Mutating a nanobody against Neuromedin U

The target is Neuromedin U from Pseudomonadota: MKRAGFTLAALLLAASWGRAALAQSESGQNDANNPLTPKITFNIHDYYVPKLTDVPDEDANQLLFRGLIPHKTFGRGQLLRFTLPLVTTPTASGHATAFGDLTLMDIIPFKSGKMELGVGPLLVAPIAGKHVTGSGKWQAGAVGLLIAPQKWGLIGSLLTYQHSFAGDDDRPETSLMTFQPLLIYNLPKGFYMRSTGTWTFDLEKAGDYIPLGLGVGKVWQVGKTTINGFVEPQYSVWTNGAGTPQWQIFVGLNFQFALAAK

The starting nanobody, numbered sequentially along its chain: DVQLVESGGGLVQAGGSLGLSCAASGTVPKDSTMGWYRQAPGKQREMVATSDSGGTTKYADSAKGRFTISRDNAKNTVYLQMNSLKPEDTAVYYCNYNLGLFNSIRLEYWGQGTQVTVSS

This is the structural model for those sequences.
Amino acid sequence: MKRAGFTLAALLLAASWGRAALAQSESGQNDANNPLTPKITFNIHDYYVPKLTDVPDEDANQLLFRGLIPHKTFGRGQLLRFTLPLVTTPTASGHATAFGDLTLMDIIPFKSGKMELGVGPLLVAPIAGKHVTGSGKWQAGAVGLLIAPQKWGLIGSLLTYQHSFAGDDDRPETSLMTFQPLLIYNLPKGFYMRSTGTWTFDLEKAGDYIPLGLGVGKVWQVGKTTINGFVEPQYSVWTNGAGTPQWQIFVGLNFQFALAAK
Amino acid sequence: DVQLVESGGGLVQAGGSLGLSCAASGTVPKDSTMGWYRQAPGKQREMVATSDSGGTTKYADSAKGRFTISRDNAKNTVYLQMNSLKPEDTAVYYCNYNLGLFNSIRLEYWGQGTQVTVSS
Repeated sequence: MKRAGFTLAALLLAASWGRAALAQSESGQNDANNPLTPKITFNIHDYYVPKLTDVPDEDANQLLFRGLIPHKTFGRGQLLRFTLPLVTTPTASGHATAFGDLTLMDIIPFKSGKMELGVGPLLVAPIAGKHVTGSGKWQAGAVGLLIAPQKWGLIGSLLTYQHSFAGDDDRPETSLMTFQPLLIYNLPKGFYMRSTGTWTFDLEKAGDYIPLGLGVGKVWQVGKTTINGFVEPQYSVWTNGAGTPQWQIFVGLNFQFALAAK
Repeated sequence: DVQLVESGGGLVQAGGSLGLSCAASGTVPKDSTMGWYRQAPGKQREMVATSDSGGTTKYADSAKGRFTISRDNAKNTVYLQMNSLKPEDTAVYYCNYNLGLFNSIRLEYWGQGTQVTVSS
């Protein structure tokens, strides 16, 4: 396995030189990529997996309907995030498509100096339409976020842990940890580069993978709505277990609405 | 891409024995689970026995002590030895190949099934 560290370091150095050559980034552009921004948001995200580790000639897809709803509970501002996948998985006769499990996170944001932080509970409801598109398990856990906005872009991370506690006794236990670095480098005219591969560690079976990506996106306005579109190919530089993504193409379209949370 | 071919079904008298075989064609990842399920007329399909690639097995309560699953990874083949058969074991027996992918989604293939009939 080639060492990803040297390749990433070279990309970061090049990005630093590119920033100096490209001059300015707009500080308001970061809100479109900051997951702690307290605006009503709707996301259409897609992960196309054209190559699965040790599973030749099969592909998979997850179309994610996500949203963020700021709210105030117990006198404290919070961010309710939901994710509902529409999963396409291989079968002998082609593919099966159905909704997967619903994930809910309720994030309590706070600041420490220039850093924006978030922590909160995570719940997974086993509402999948087919047994192959979900876990069959209720899961609970936590999410943590660390966001450091910069004049040139955004550095951050999102960490989750979840574990099954109820559901179908005939289904395996689920225990999962994820780490998503968020590296955003802003360019003129609302363009930006991104690297946001989600590192996934399956604690119940061999199902670990570390994707590294490099993508491009653009932020623009339509009326009072901020729109953000991107494409980010990702390659898993390390995998453990068959059926993990070897290649992923992450595509997204995000809508942030002008209504501020109360 | 993986095809499953069952063999070994048939008619047998109560108390008898029968061996089922399921060969997988194509590439079978080492981290896969193979197994046997059955469906009697008017009933839902149920698990009988499974074996992961490391040799860990699981049996339904109705099969424990009478049925033995074994797996030959070199031949990509799973076997079910059924002893002390009862008329209630009459069903279509299906071979199953299952692999957990990512984010709790699964790849799963089924064979076409082989009929086992146990006469009293």

All structures and binding changes here come from computation on predicted interfaces, not from measurement.

Should Leu99Phe and Ser104Lys go into the affinity-maturation round? No; they are predicted to undermine binding. In the nanobody's CDR3, Leu99 rests against target Ala242, whereas phenylalanine finds no steady partner. Lysine leaves the serine's neighbours, target Gly134 and Ser135, for Leu176 and Thr200. The pose changes, perhaps to accommodate the larger side chains.

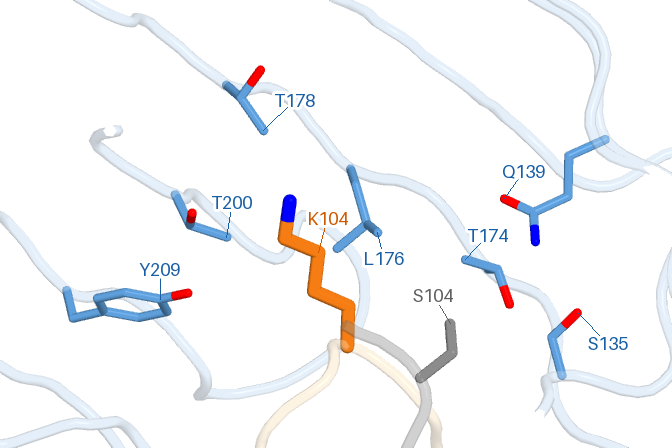
Ser104Lys near target Ser135, Leu176 and Thr200, with the old side chain gray, the new one orange and target residues blue. Only one of the repeated predictions is pictured each time, with dashes for its possible hydrogen bonds; a bond that most other predictions lack is treated as absent in the text.

Would swapping the running best for the Leu101Arg, Asn103Tyr variant improve our hit? No, a large setback is predicted. In CDR3, Leu101 normally contacts target Leu52 and Gly243, and Asn103 meets target Gln62. The variant cannot be placed reliably, so a clash or the cost of burying arginine's charge is only a guess.

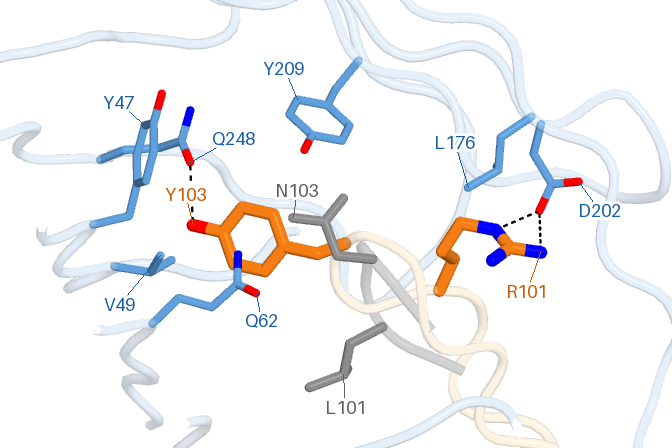
Leu101Arg and Asn103Tyr with target Val49, Gln62 and Tyr209.

Could Asp31Trp and Phe102Lys give a tighter hold? No, the modelled hold is far looser. Asp31 in CDR1 hydrogen-bonds to the backbone of target Ala242, while Phe102 in CDR3 nestles among target Val49, Leu52, Ala60, Gln62, Tyr209 and Pro245. No trustworthy pose emerges, but lysine seems ill suited to that largely nonpolar pocket.

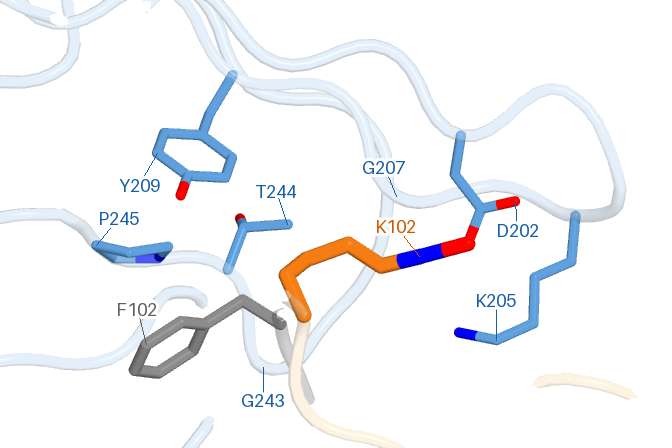
Phe102Lys with target Tyr209, Gly243 and Pro245.

Do Asn98Ala and Gly100Lys make this a better binder? No, it is predicted to be about the same. CDR3 position 98 has no steady target contact either way. Gly100 only grazes target Lys205 and Ala242, whereas lysine forms a salt bridge with target Asp202. Such bridges can add little when they must compete with water.

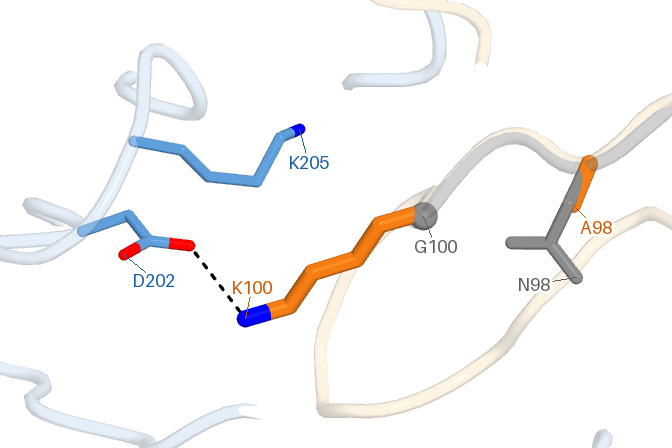
Gly100Lys and Asn98Ala with target Asp202 and Lys205.

Which binds more tightly, the Pro29Thr, Arg106Thr variant or the running best? The variant, by prediction, so it becomes the running best. CDR1 position 29 still touches target Ala242. In CDR3, Thr106 keeps the backbone hydrogen bonds to target Thr89 and Val132 and removes a positive charge near target Arg171. Neither mutation can be credited alone.

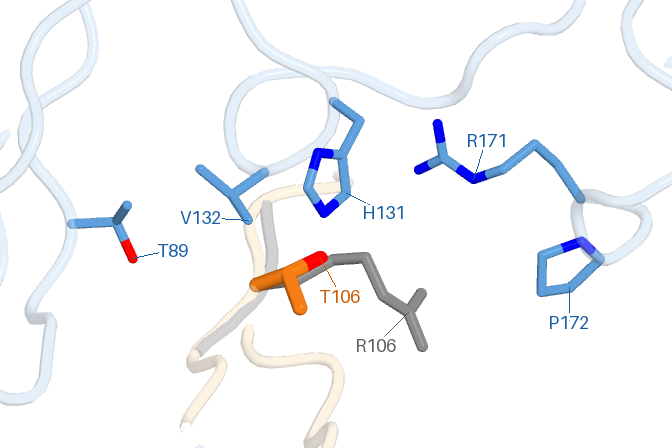
Arg106Thr with target Thr89, Val132 and Arg171.

Is complex formation favoured or disfavoured by Leu101Phe and Leu107Thr? Strongly disfavoured, in the model. Both CDR3 leucines lean on target Pro90, and Leu101 also reaches target Leu52 and Gly243. The variant's placement is uncertain; enlarging one leucine while making the other smaller and polar may spoil the nonpolar fit.

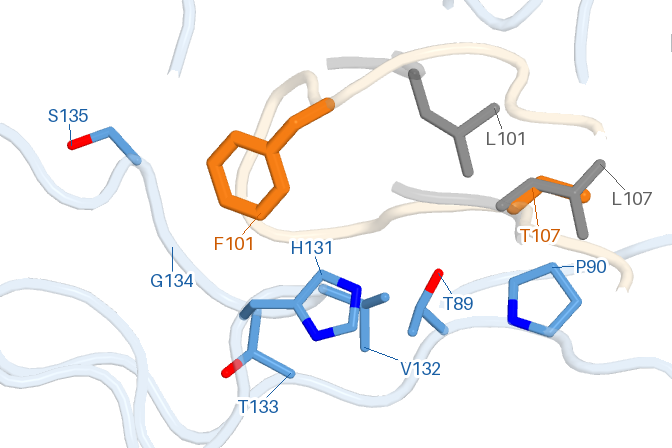
Leu101Phe and Leu107Thr, laid onto the earlier design's pose, with target Thr89, Pro90 and Val132.

Should Lys58Arg and Ser104His go into affinity maturation? They are optional; predicted binding is little changed, and the running best stays. In CDR2, Lys58 skims target Asp169 and Asp170, whereas arginine hydrogen-bonds to the backbone of target Asp169 and Arg171. His104 keeps the serine's partners and adds target Thr174. Nanobody Tyr109 loses target Thr91, possibly offsetting these gains.

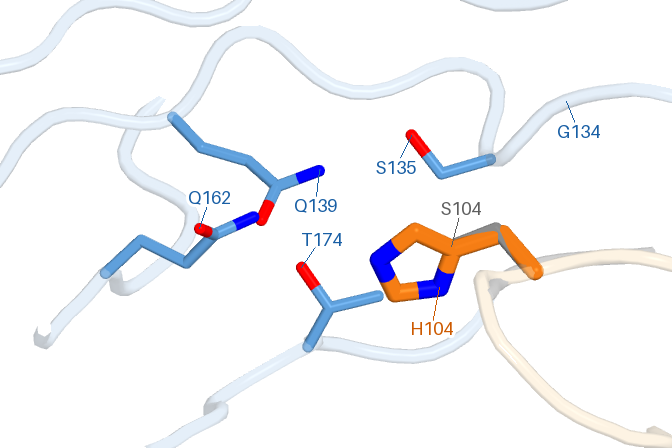
Ser104His with target Gly134, Ser135 and Thr174.

Would switching to the Gly100Glu, Leu101Phe variant improve our hit? No, the model shows a large setback. Glu100 lies against target Lys205, an apparently suitable partner. Phe101 keeps target Leu52 and Gly243 but loses Pro90. As this is the second poor result involving Phe101, suspicion falls on its rigid ring.

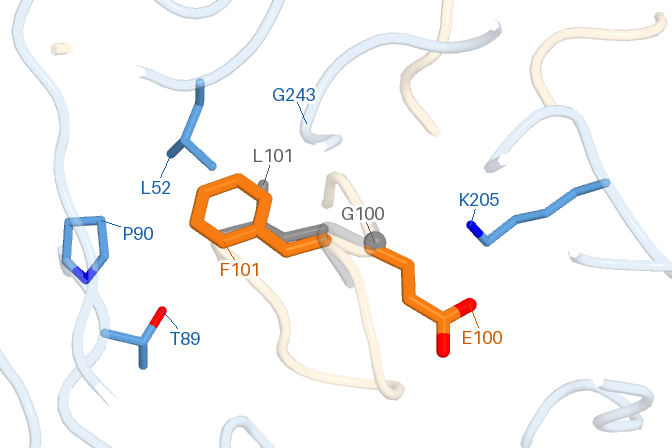
Leu101Phe and Gly100Glu with target Leu52, Pro90 and Lys205.

Could Leu99Ile and Thr106Arg tighten the hold? No, the predicted hold stays similar, and neither is kept. Isoleucine preserves the nonpolar contact with target Ala242. Arginine retains the backbone bonds while bringing its charge back beside target Arg171, which casts doubt on charge relief as the source of the earlier gain.

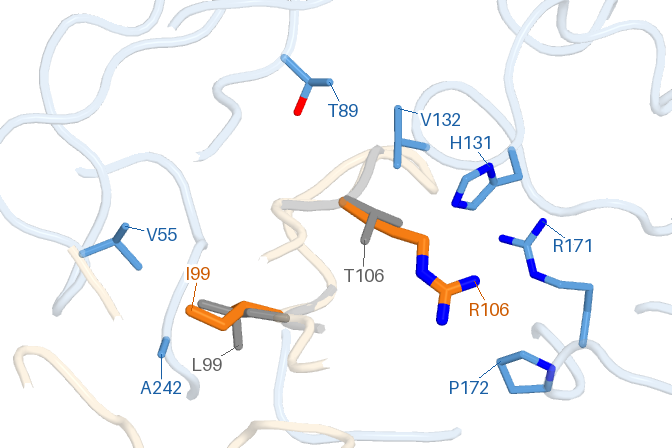
Thr106Arg and Leu99Ile with target Val132, Arg171 and Ala242.

Do Ile105Val and Thr106Arg make a better binder? No, the prediction is much the same, so the running best stands. In CDR3, the shorter Val105 keeps target Val87 but loses Thr133. Arg106 again preserves the bonds to target Thr89 and Val132, suggesting that this position works mainly through its backbone.

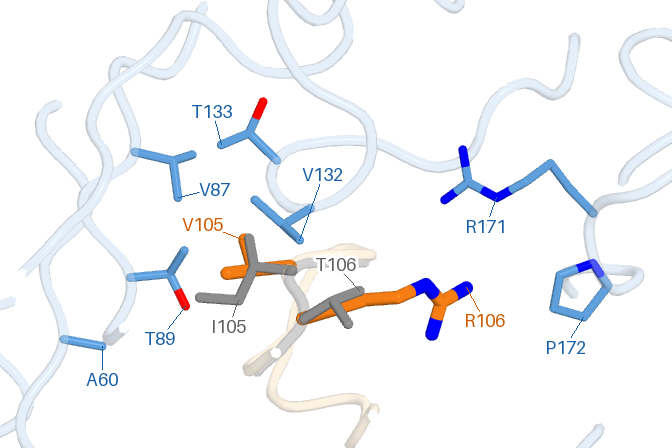
Thr106Arg and Ile105Val with target Val87, Thr89 and Val132.

Between the Lys58Leu, Asn103Pro variant and the running best, which binds more tightly? The variant is predicted to, and both mutations carry forward. Leu58 settles against target Asp170, as does the nanobody's framework Met47. Position 103 trades target Gln62 for Leu176 and Thr200, while nanobody Leu101 and Ser104 gain backbone hydrogen bonds to target Thr244 and Gly134, respectively. Proline may brace CDR3 in a useful shape, though its share is not isolated.

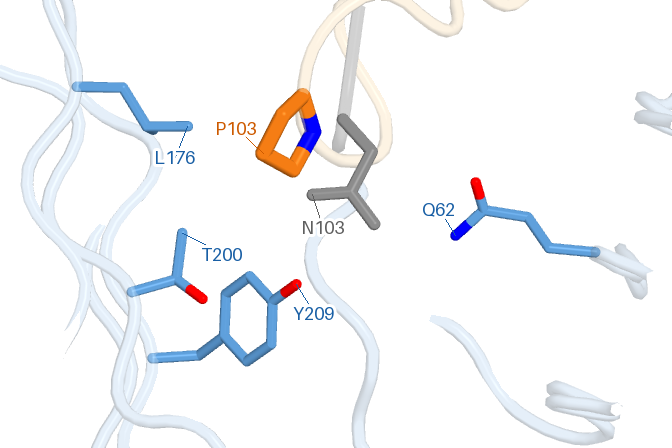
Asn103Pro with target Gln62, Leu176 and Thr200.

Do Asn98Ala and Ile105Ala favour or disfavour complex formation? They favour it in the model, giving a new running best. Position 98 still lacks a steady partner. Ile105 presses on target Gln62 and Val87, whereas alanine only brushes target Val87, Thr89 and Val132. Nanobody Thr106 regains side contact with target Val132 and Leu107 reaches target Thr91, although Leu101 loses its bond to target Thr244. Less bulk may let the loop sit closer.

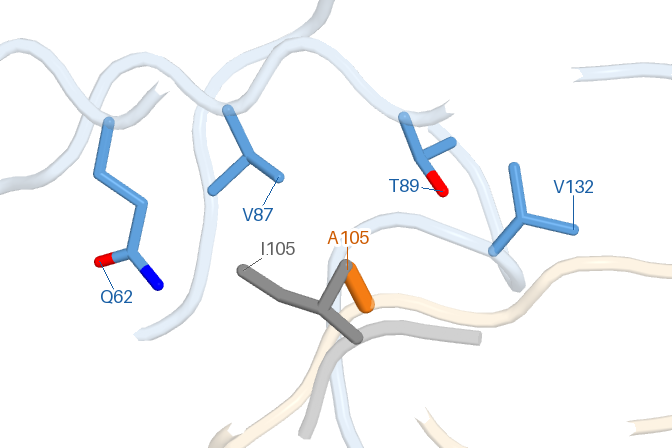
Ile105Ala with target Gln62, Val87, Thr89 and Val132.

Should Leu99Gly and Tyr109Trp enter affinity maturation? No; they are predicted to undermine binding severely. Glycine all but gives up target Ala242. In CDR3, tryptophan extends the tyrosine's contact with target Ala92 to Glu58 and Thr91. The pose shifts, and nanobody Thr29 and Asp31 also lose target Ala242, so the broader contact may cost the CDR1 anchor.

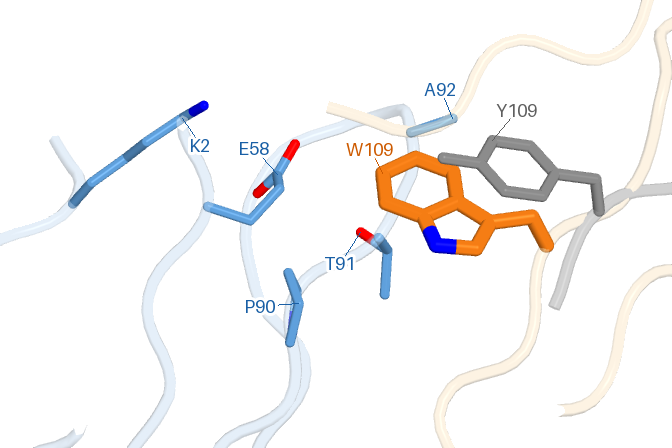
Tyr109Trp with target Glu58, Thr91 and Ala92.

Would adopting the Phe102Ala, Tyr109Asp variant improve our hit? No, it is a predicted setback. Ala102 touches target Tyr209 and Thr244 and makes a backbone hydrogen bond with target Gly243, but vacates most of the phenylalanine's pocket. Asp109 scarcely reaches target Ala92. Losing both rings probably leaves less nonpolar surface buried.

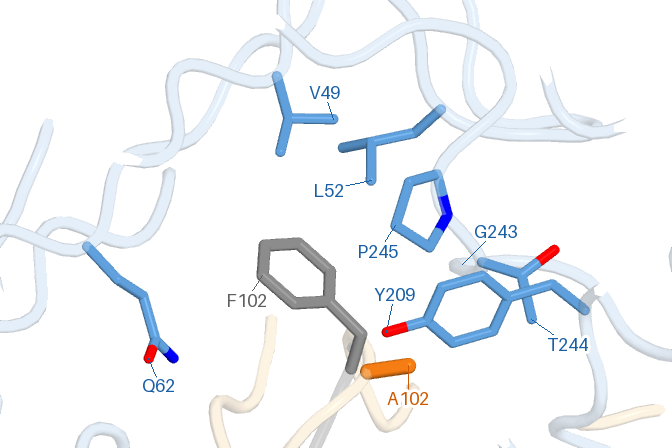
Phe102Ala with target Val49, Leu52, Tyr209 and Gly243.

Could Leu107Ser and Tyr109Phe strengthen the hold? No, a much looser hold is computed. Ser107 hydrogen-bonds to the backbone of target Pro90 but loses the leucine's contact with target Thr91. Phe109 touches target Thr91 and Ala92. Elsewhere, nanobody Leu58 loses target Asp170 and Arg171, and Asp31 approaches the like charge of target Asp54. A small polar residue may be a poor substitute for Leu107.

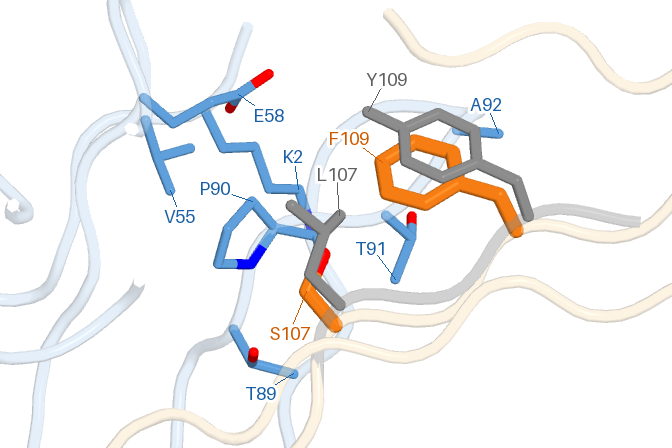
Leu107Ser and Tyr109Phe with target Pro90, Thr91 and Ala92.

Do Asp31Glu and Glu108Thr make a better binder? No, a worse one is predicted. Glu31 keeps the aspartate's contacts with target Gly241 and Ala242, including the hydrogen bond. In CDR3, Thr108 still touches target Val132 but loses the glutamate's hydrogen bond to target His131. That loss is the likelier cause, though nanobody Leu58 and Phe102 also shed contacts.

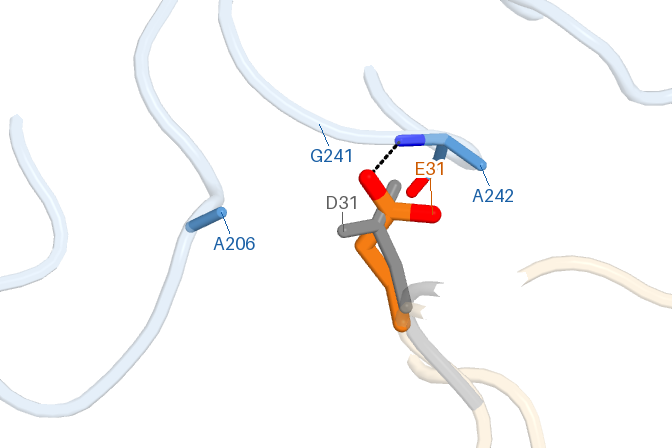
Asp31Glu with target Gly241 and Ala242.

Compare the Gly100Arg, Leu101Phe variant with the running best: which binds more tightly? The running best does, by a wide predicted margin. Arg100 forms a salt bridge with target Asp202 but sits near the positive target Lys205. Phe101 keeps the leucine's partners and adds target Ala60 and Thr89, while nanobody Phe102 loses target Ala60. The new ring may crowd its neighbour.

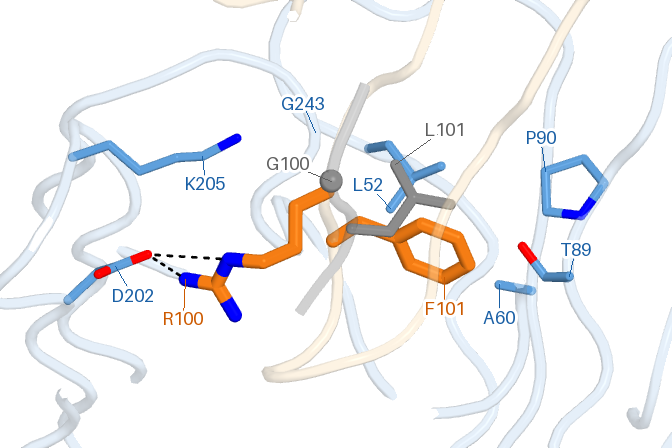
Leu101Phe and Gly100Arg with target Ala60, Asp202 and Lys205.

The best design overall carries Pro29Thr, Lys58Leu, Asn98Ala, Asn103Pro, Ile105Ala and Arg106Thr. It is predicted to bind far better than the starting nanobody, with a confidently modelled interface.

Its sequence is: DVQLVESGGGLVQAGGSLGLSCAASGTVTKDSTMGWYRQAPGKQREMVATSDSGGTTLYADSAKGRFTISRDNAKNTVYLQMNSLKPEDTAVYYCNYALGLFPSATLEYWGQGTQVTVSS

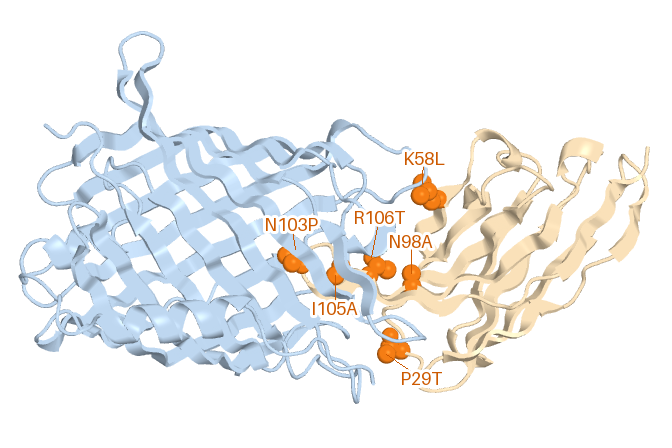
The final complex, with the target pale blue, the nanobody pale orange and side chains that differ from the start as orange spheres.

What does this target want? Every step pairs mutations, so preferences at single positions are inferences. The predictions favour a nonpolar CDR3 core: aromatic Phe102 in the pocket around target Val49, Leu52 and Tyr209, leucines at 101 and 107 against target Pro90, and leucine or isoleucine at 99 beside target Ala242. Around that core, they favour keeping the nanobody's Asp31 for the backbone of target Ala242, Glu108 for target His131, Tyr109 beside target Ala92, and the backbone bonds at 106, where threonine and arginine both serve. Leu58, Pro103 and a small residue at 105 each come with a predicted gain.

The predictions argue against phenylalanine at nanobody position 101, a charge at 101 or 102, small polar residues at 107, and pairing a change at 109 with the loss of a core side chain. Extra contacts alone, including salt bridges from position 100, do not ensure better predicted binding.